# Fitting a minibinder to ribosomal protein uS7c

The target is small ribosomal subunit protein uS7c from Bryopsidales: MSRRKLKKNTSLLSDPIYQSYLIQLLTNHILKKGKKTLAYKIVQKMLHFIDTKTNKQEDPVDIFNKAINNLRPSFEIKTKRIGGAVYKMPIEINYYRSLTLAVQFLLNATYLKTGKLFYVKLATEILEASQNTGAAIRKKDEIHKIAESNVKLKKKKIN

The starting design is a minibinder of 64 residues: DDDDEEVEIFSAALDALKEYDPDLFRRFLDMLDKAAREGDDDEYDEIFDSMYEAGLEVLREVLQ

A model of the two together, with the target as the first chain:
Amino acid sequence: MSRRKLKKNTSLLSDPIYQSYLIQLLTNHILKKGKKTLAYKIVQKMLHFIDTKTNKQEDPVDIFNKAINNLRPSFEIKTKRIGGAVYKMPIEINYYRSLTLAVQFLLNATYLKTGKLFYVKLATEILEASQNTGAAIRKKDEIHKIAESNVKLKKKKIN
Amino acid sequence: DDDDEEVEIFSAALDALKEYDPDLFRRFLDMLDKAAREGDDDEYDEIFDSMYEAGLEVLREVLQ
Repeated sequence: MSRRKLKKNTSLLSDPIYQSYLIQLLTNHILKKGKKTLAYKIVQKMLHFIDTKTNKQEDPVDIFNKAINNLRPSFEIKTKRIGGAVYKMPIEINYYRSLTLAVQFLLNATYLKTGKLFYVKLATEILEASQNTGAAIRKKDEIHKIAESNVKLKKKKIN
Repeated sequence: DDDDEEVEIFSAALDALKEYDPDLFRRFLDMLDKAAREGDDDEYDEIFDSMYEAGLEVLREVLQ
């Protein structure tokens, strides 16, 4: 039935609309002010680099989707002030915010890398994240572990 | 061609900021991290655009 990537009846990981949404989300986070053409070029060069690095054995969009799924936190930490004290409180995170935060983890880790073109750094972080490694994954794991620990403690202590 | 040059300039601008004004680069990264944690996606994107523009200014000064 689908017209122009309009079909929606595949699995979540292979959903063409879902895959297209994540690529668009990444592209939108790179540049805005009339530079979306440049952002698209950067993303296309990144995808091509992944394709070359994997010897075209796996669709680079599938690799990117796997990387984002691995980067999604289940919780986030909010700083709250209670009685003048500052607390780090775990908050359950909705699905769409978890995707946005995953893209932001990826981009922040990418800029910290050295010695290569931005799209190469971005592709490298994506490849590492798809294997559950790399700086972006370590950031997610750190936050996720703190949030998960505090959720368990909060439930025990309150009751 | 021209696409490649723009992509290379984008990378050079970000690298120029990191190399020639590392304190400002660190400030931008802290602001990005804060915007991400607070869920302010529009501010995150504005901060990233501003970081790129700052990098372009540094790059222009270096190339003079």

The site combines hydrophobic patches with many positive charges. Binder helix 1 lies against target L38, I42 and F118, helix 2 runs past target L112, Y111, Q104 and R97, and helix 3 meets target H29, I30 and the lysine-rich loop around K32.

All structures and outcomes here are computed predictions, with nothing measured in a laboratory. Each mutant carries one or two replacements in the binder and is compared with the current lead, meaning the best design so far, which at first is the starting design.

## Around the target's K32 loop

What happens when G39H and D45K are made together?

Result: The mutant is predicted to bind far worse. In the current lead, binder G39 sits in a loop and only grazes target R97, while D45 on helix 3 rests against target H29 and forms a salt bridge with target K32. The mutant cannot be placed reliably on the target. Turning an attraction into a repulsion is a plausible cause, though losing a flexible glycine may also matter.

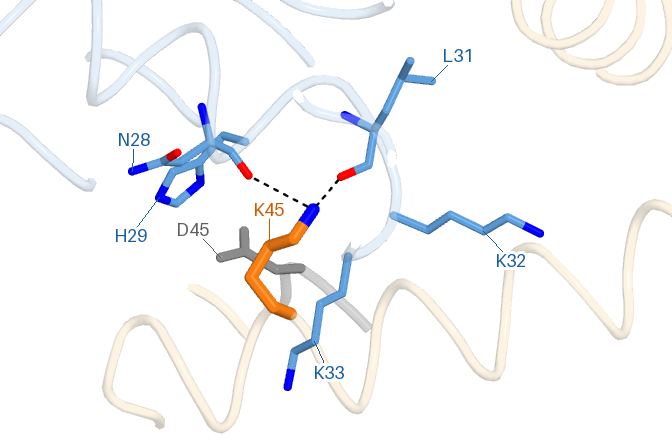
D45K is shown near target H29, K32 and K33, with the old side chain gray, the new one orange and target residues blue. Only one of the repeated predictions is pictured each time, with dashes for its possible hydrogen bonds; the discussion ignores those that don't recur across predictions.

How does the binder fare with F10K on helix 1 and F48M on helix 3?

Result: Predicted binding is far worse. Binder F10 normally nestles among target L31, L38, I42 and F118, and F48 touches target I30. No dependable bound structure emerges for the mutant. Burying a charged lysine among hydrophobic side chains is likely to be costly, but this pair alone cannot separate the replacements.

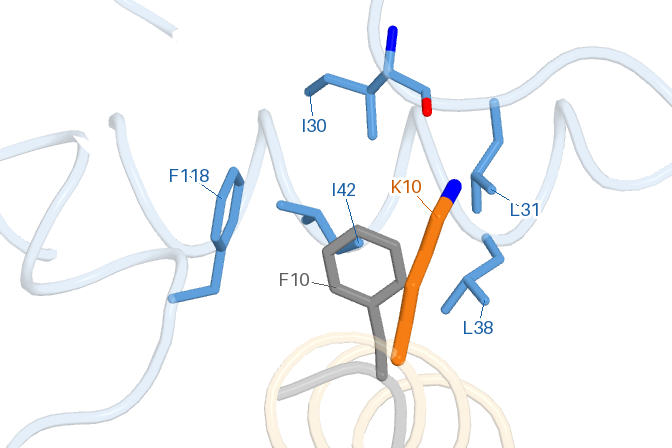
F10K is laid onto the earlier design's pose, among target I30, L31, L38, I42 and F118.

What do D42E and F48Y, both on helix 3, do?

Result: This mutant is predicted to bind worse. Binder D42 has a salt bridge with target K32, which the longer E42 hardly reaches. Binder Y48 keeps the contact with target I30 and adds packing and a hydrogen bond with target Y111, while binder R37 loses its backbone hydrogen bond to target R97. A new hydrogen bond does not guarantee a net gain.

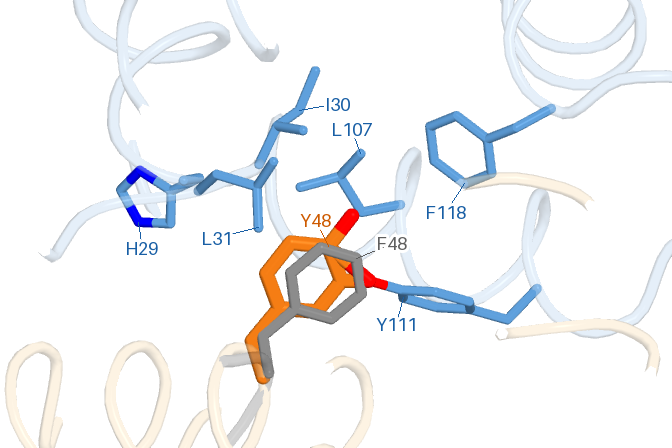
F48Y is shown with target I30, Y111 and F118.

## Helix 1 and the target stretch from K113 to F118

What is the effect of S11D alone?

Result: It is predicted to bind worse. Like the serine, binder D11 touches target L117 and hydrogen-bonds to the backbone of target F118, against which it now also packs. Farther away, binder D41 gains a salt bridge to target R97 and binder R37 loses its backbone bond there. These contacts do not clearly explain the decline, though a charge may be hard to accommodate in so close a fit.

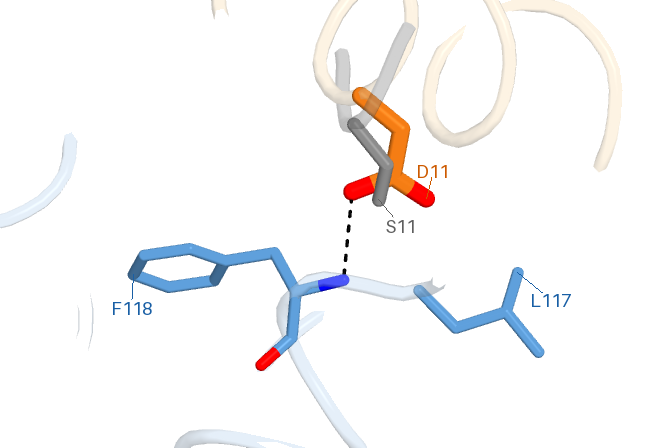
S11D is shown beside target L117 and F118.

How does L14M on helix 1 combine with D49A on helix 3?

Result: The pair is predicted to bind worse. Binder L14 leans on target F118, whereas M14 meets target Y111. Binder D49 hydrogen-bonds to the backbone of target K32 and touches target K33, but the short alanine makes no lasting contact. Either change could be responsible.

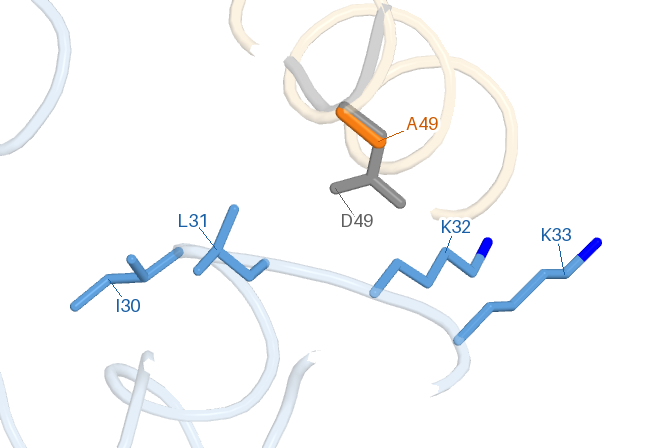
D49A is shown near target L31, K32 and K33.

What if K18F puts an aromatic ring on helix 1?

Result: The mutant is predicted to bind far worse. Binder K18 donates a hydrogen bond to the backbone of target K113 and lies against target T114. With phenylalanine, the binder's position becomes uncertain. The ring cannot donate that bond, which suggests that this loop needs a suitable polar partner.

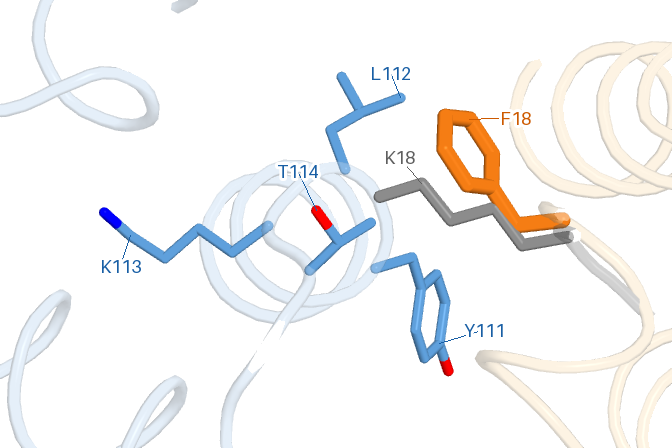
K18F is shown with target Y111, L112, K113 and T114.

What follows from V7A together with S11V?

Result: Modelled binding is far worse, with no reliable placement of the binder. In the current lead, V7 fits against target I42, K45 and Y119, and S11 bonds to the backbone of target F118. Alanine offers less hydrophobic surface and valine lacks serine's hydroxyl, so either could loosen helix 1.

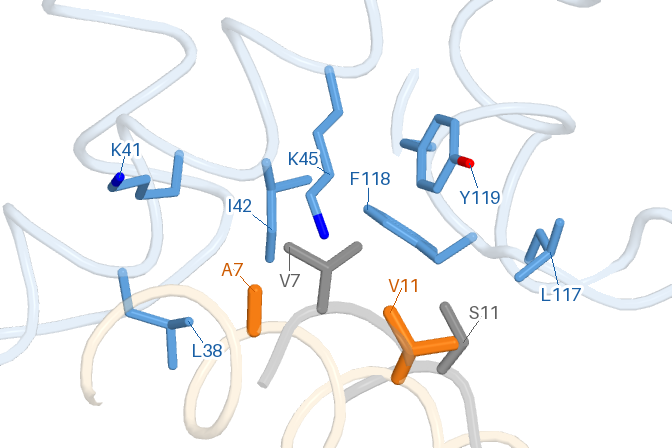
V7A and S11V are shown facing target I42, K45, L117, F118 and Y119.

## Helices 2 and 3 along target Q104 and Y111

What does F48M do on its own?

Result: This mutant is predicted to bind better and becomes the current lead. Binder F48 contacts target I30, whereas M48 contacts target Y111. Binder D49 also gains a hydrogen bond to the backbone of target K33, and binder Y52 reaches target L38. The flexible methionine may let helix 3 settle more comfortably. This also points to F10K as the damaging member of the earlier pair.

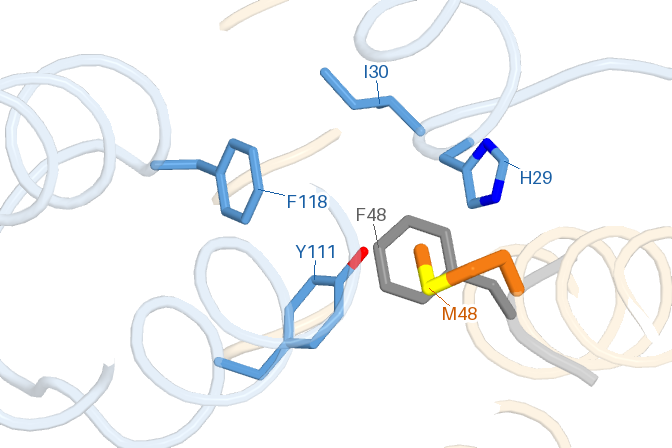
F48M is shown among target H29, I30, Y111 and F118.

With M48 carried forward, how does D41I on helix 3 fare?

Result: It is predicted to bind far worse. In this lead, binder D41 only brushes target T100 and Q104, and I41 makes similarly faint contact with target H29 and T100. The contacts do not explain so large a drop. Aspartate may stabilize the start of its helix or suit the positively charged surroundings.

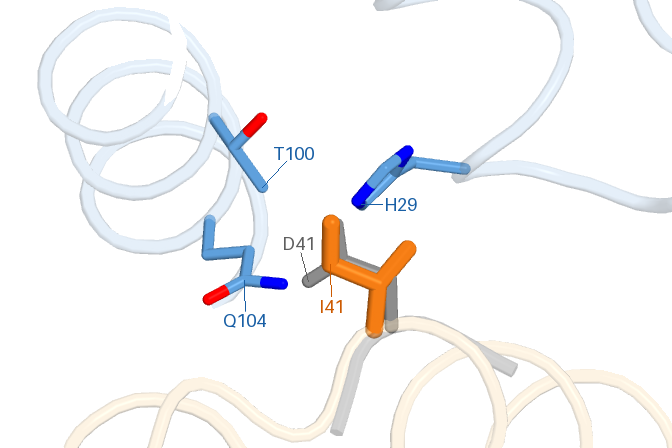
D41I is shown near target H29, T100 and Q104.

What comes of D33M on helix 2?

Result: The mutant is predicted to bind better, making it the current lead. Binder D33's salt bridge with target K139 gives way to methionine packing against target Q104 and F105. Binder R37 now touches target L101, and binder Y44 hydrogen-bonds to target Q104 and the backbone of target H29. These gains appear to outweigh the loss of binder M48's contact with target Y111 and of binder D49's hydrogen bonds to the target loop.

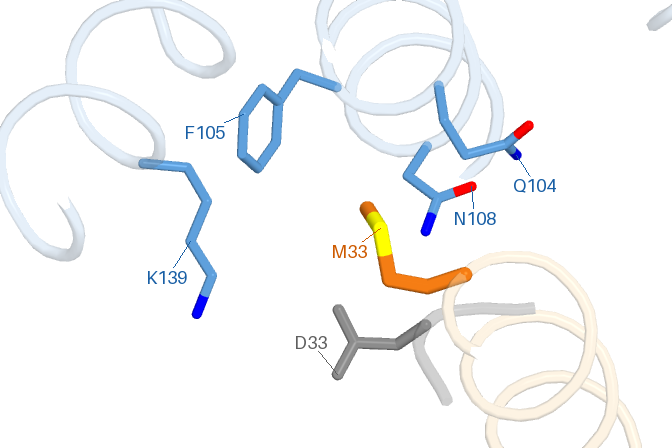
D33M is shown with target Q104, F105, N108 and K139.

What about R37A on helix 2 with E53F on helix 3?

Result: Together they are predicted to bind far worse. Binder A37 keeps the backbone hydrogen bond to target R97 but lacks arginine's contact with target L101. Binder E53's salt bridge with target K35 becomes a glancing touch from phenylalanine, and binder M33 loses its packing with target Q104 and F105. Lost packing, lost charge pairing or both may be to blame.

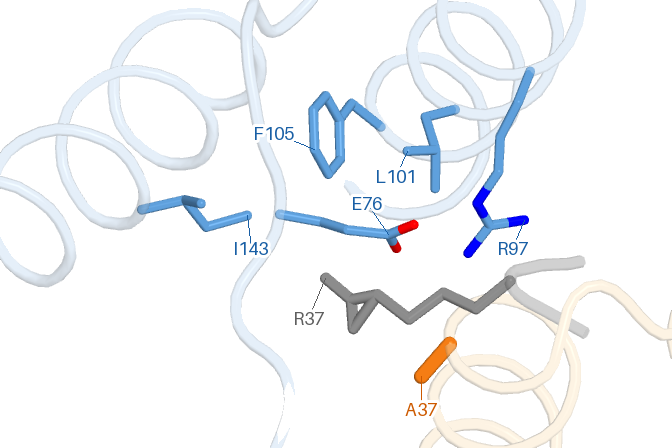
R37A is shown near target R97, L101 and F105.

## The target backbone at Y111 and K113

How does the current lead respond to two tyrosines, K18Y and M48Y?

Result: Predicted binding is far worse, and the mutant has no trustworthy bound arrangement. In the current lead, K18 hydrogen-bonds to the backbones of target Y111 and K113, while M48 touches target I30. Rings at either position may fit poorly, in line with earlier mutants, but their shares cannot be separated.

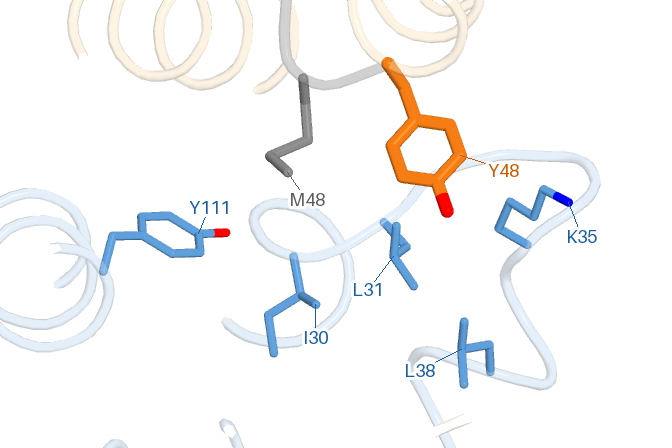
M48Y is shown among target I30, L31, L38 and Y111.

What happens with K18Q, which is polar but uncharged?

Result: This mutant is also predicted to bind far worse. Binder Q18 loses lysine's hydrogen bonds and only skims target Y111 through T114, while contacts shift along all three binder helices. Removing the charge should relieve repulsion from nearby target K121, so lysine's reach and its bonds to the backbone seem to be worth more than that cost.

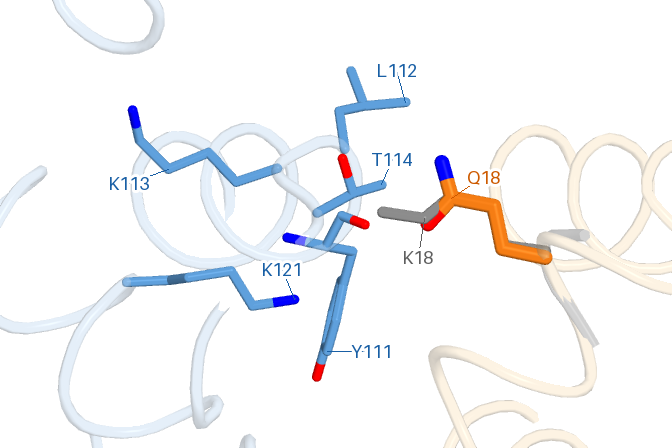
K18Q is shown with target Y111, K113, T114 and K121.

## Around target N108 and across to helix 3

What do L29M on helix 2 and D49M on helix 3 do together?

Result: The mutant is predicted to bind better, and both replacements enter the current lead. Binder M29 keeps leucine's contacts with target Y111 and L112 and adds target N108. Binder D49 by now only grazes target K33, whereas M49 lies against target K32, perhaps along the hydrocarbon part of that lysine. Binder L32 gains contact with target Y111, while binder M33 leaves target Q104 and F105. Neither replacement can be credited alone.

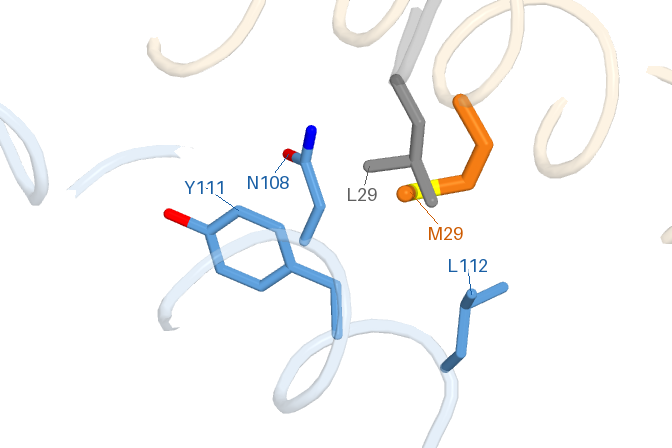
L29M is shown beside target N108, Y111 and L112.

What is the effect of G55A on helix 3?

Result: It is predicted to bind about equally well, so the current lead keeps G55. Neither glycine nor alanine contacts the target consistently here, which probably explains the tolerance. Binder Y52 gains contact with target L38 without evident benefit.

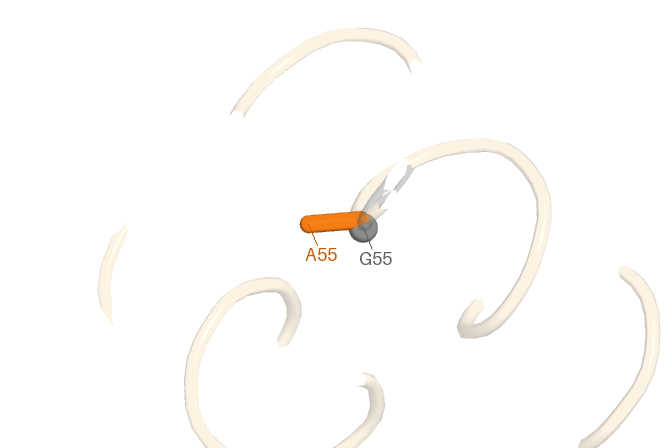
G55A is shown with no target residue near enough to draw.

What happens when M33D restores the aspartate and R37L accompanies it?

Result: Predicted binding is better, and this mutant becomes the current lead. Binder M33 has only faint contact with target N108 and L112 at this stage, and D33 recovers the salt bridge with target K139. Binder L37 retains the backbone bond to target R97 and adds packing against target F105. Leucine may supply the hydrophobic contact that M33 once made, leaving position 33 free to pair charges, though the effects are not isolated.

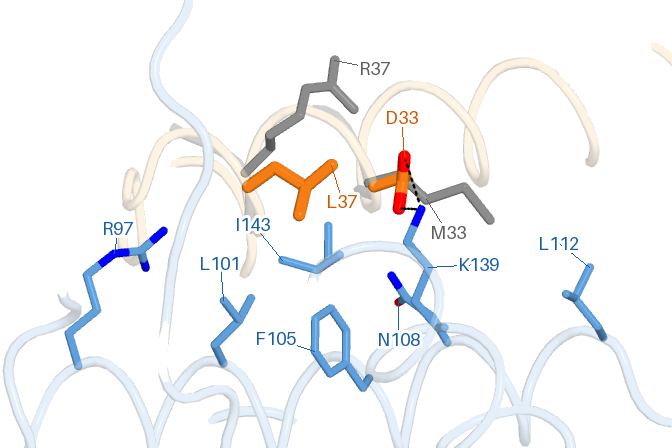
R37L and M33D are shown with target R97, L101, F105 and K139.

How does K18S on helix 1 combine with Y44L on helix 3?

Result: The mutant is predicted to bind far worse. The short binder S18 loses lysine's bonds to the target backbone and scarcely reaches target T114. Binder L44 still touches target Q104 but lacks tyrosine's packing and hydrogen bond with target N108, and binder L37 loses contact with target F105. Both replacements remove hydrogen bonds, so both may contribute.

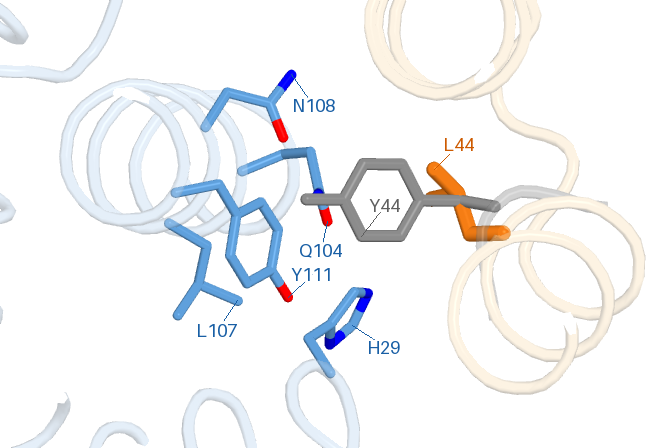
Y44L is shown among target H29, Q104, N108 and Y111.

## The whole interface

The best design is the lead produced by M33D and R37L. It differs from the start by L29M, R37L, F48M and D49M, and is predicted to bind far better, with a confidently modelled interface.

Its sequence is: DDDDEEVEIFSAALDALKEYDPDLFRRFMDMLDKAALEGDDDEYDEIMMSMYEAGLEVLREVLQ

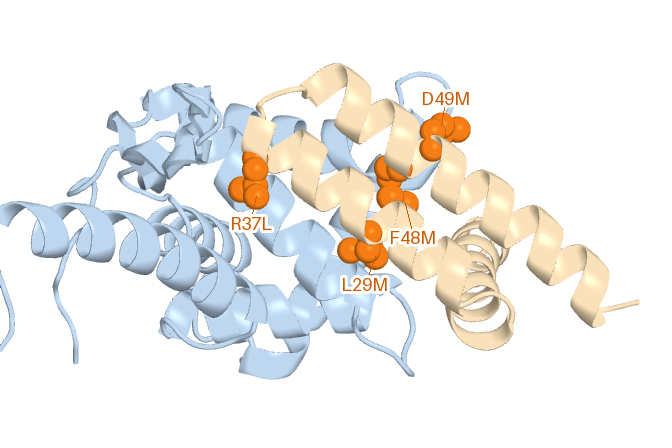
The final complex is shown with the target pale blue, the binder pale orange and the side chains changed from the start as orange spheres.

On binder helix 1, the predictions favor hydrophobic V7, F10 and L14 against the patch around target I42 and F118. They also favor a small hydroxyl at position 11 and lysine at 18, both bonding to the target's backbone. The case for K18 is especially direct, since phenylalanine and glutamine each sharply weaken predicted binding on their own.

On binder helices 2 and 3, they favor methionine at 48 and, as parts of paired replacements, methionines at 29 and 49 and leucine at 37 alongside aspartate at 33. The preferred side chain at 33 appears to depend on its neighbors. Binder D41 is worth keeping even when its contacts look faint, while support for D42, Y44, D45 and E53 comes only from double mutants.

The predictions argue against placing charges at binder positions 10 or 11, replacing K18, or facing target K32 with another lysine. They favor a binder that stays acidic beside this basic target, giving up an acid only where the new side chain gains packing in return.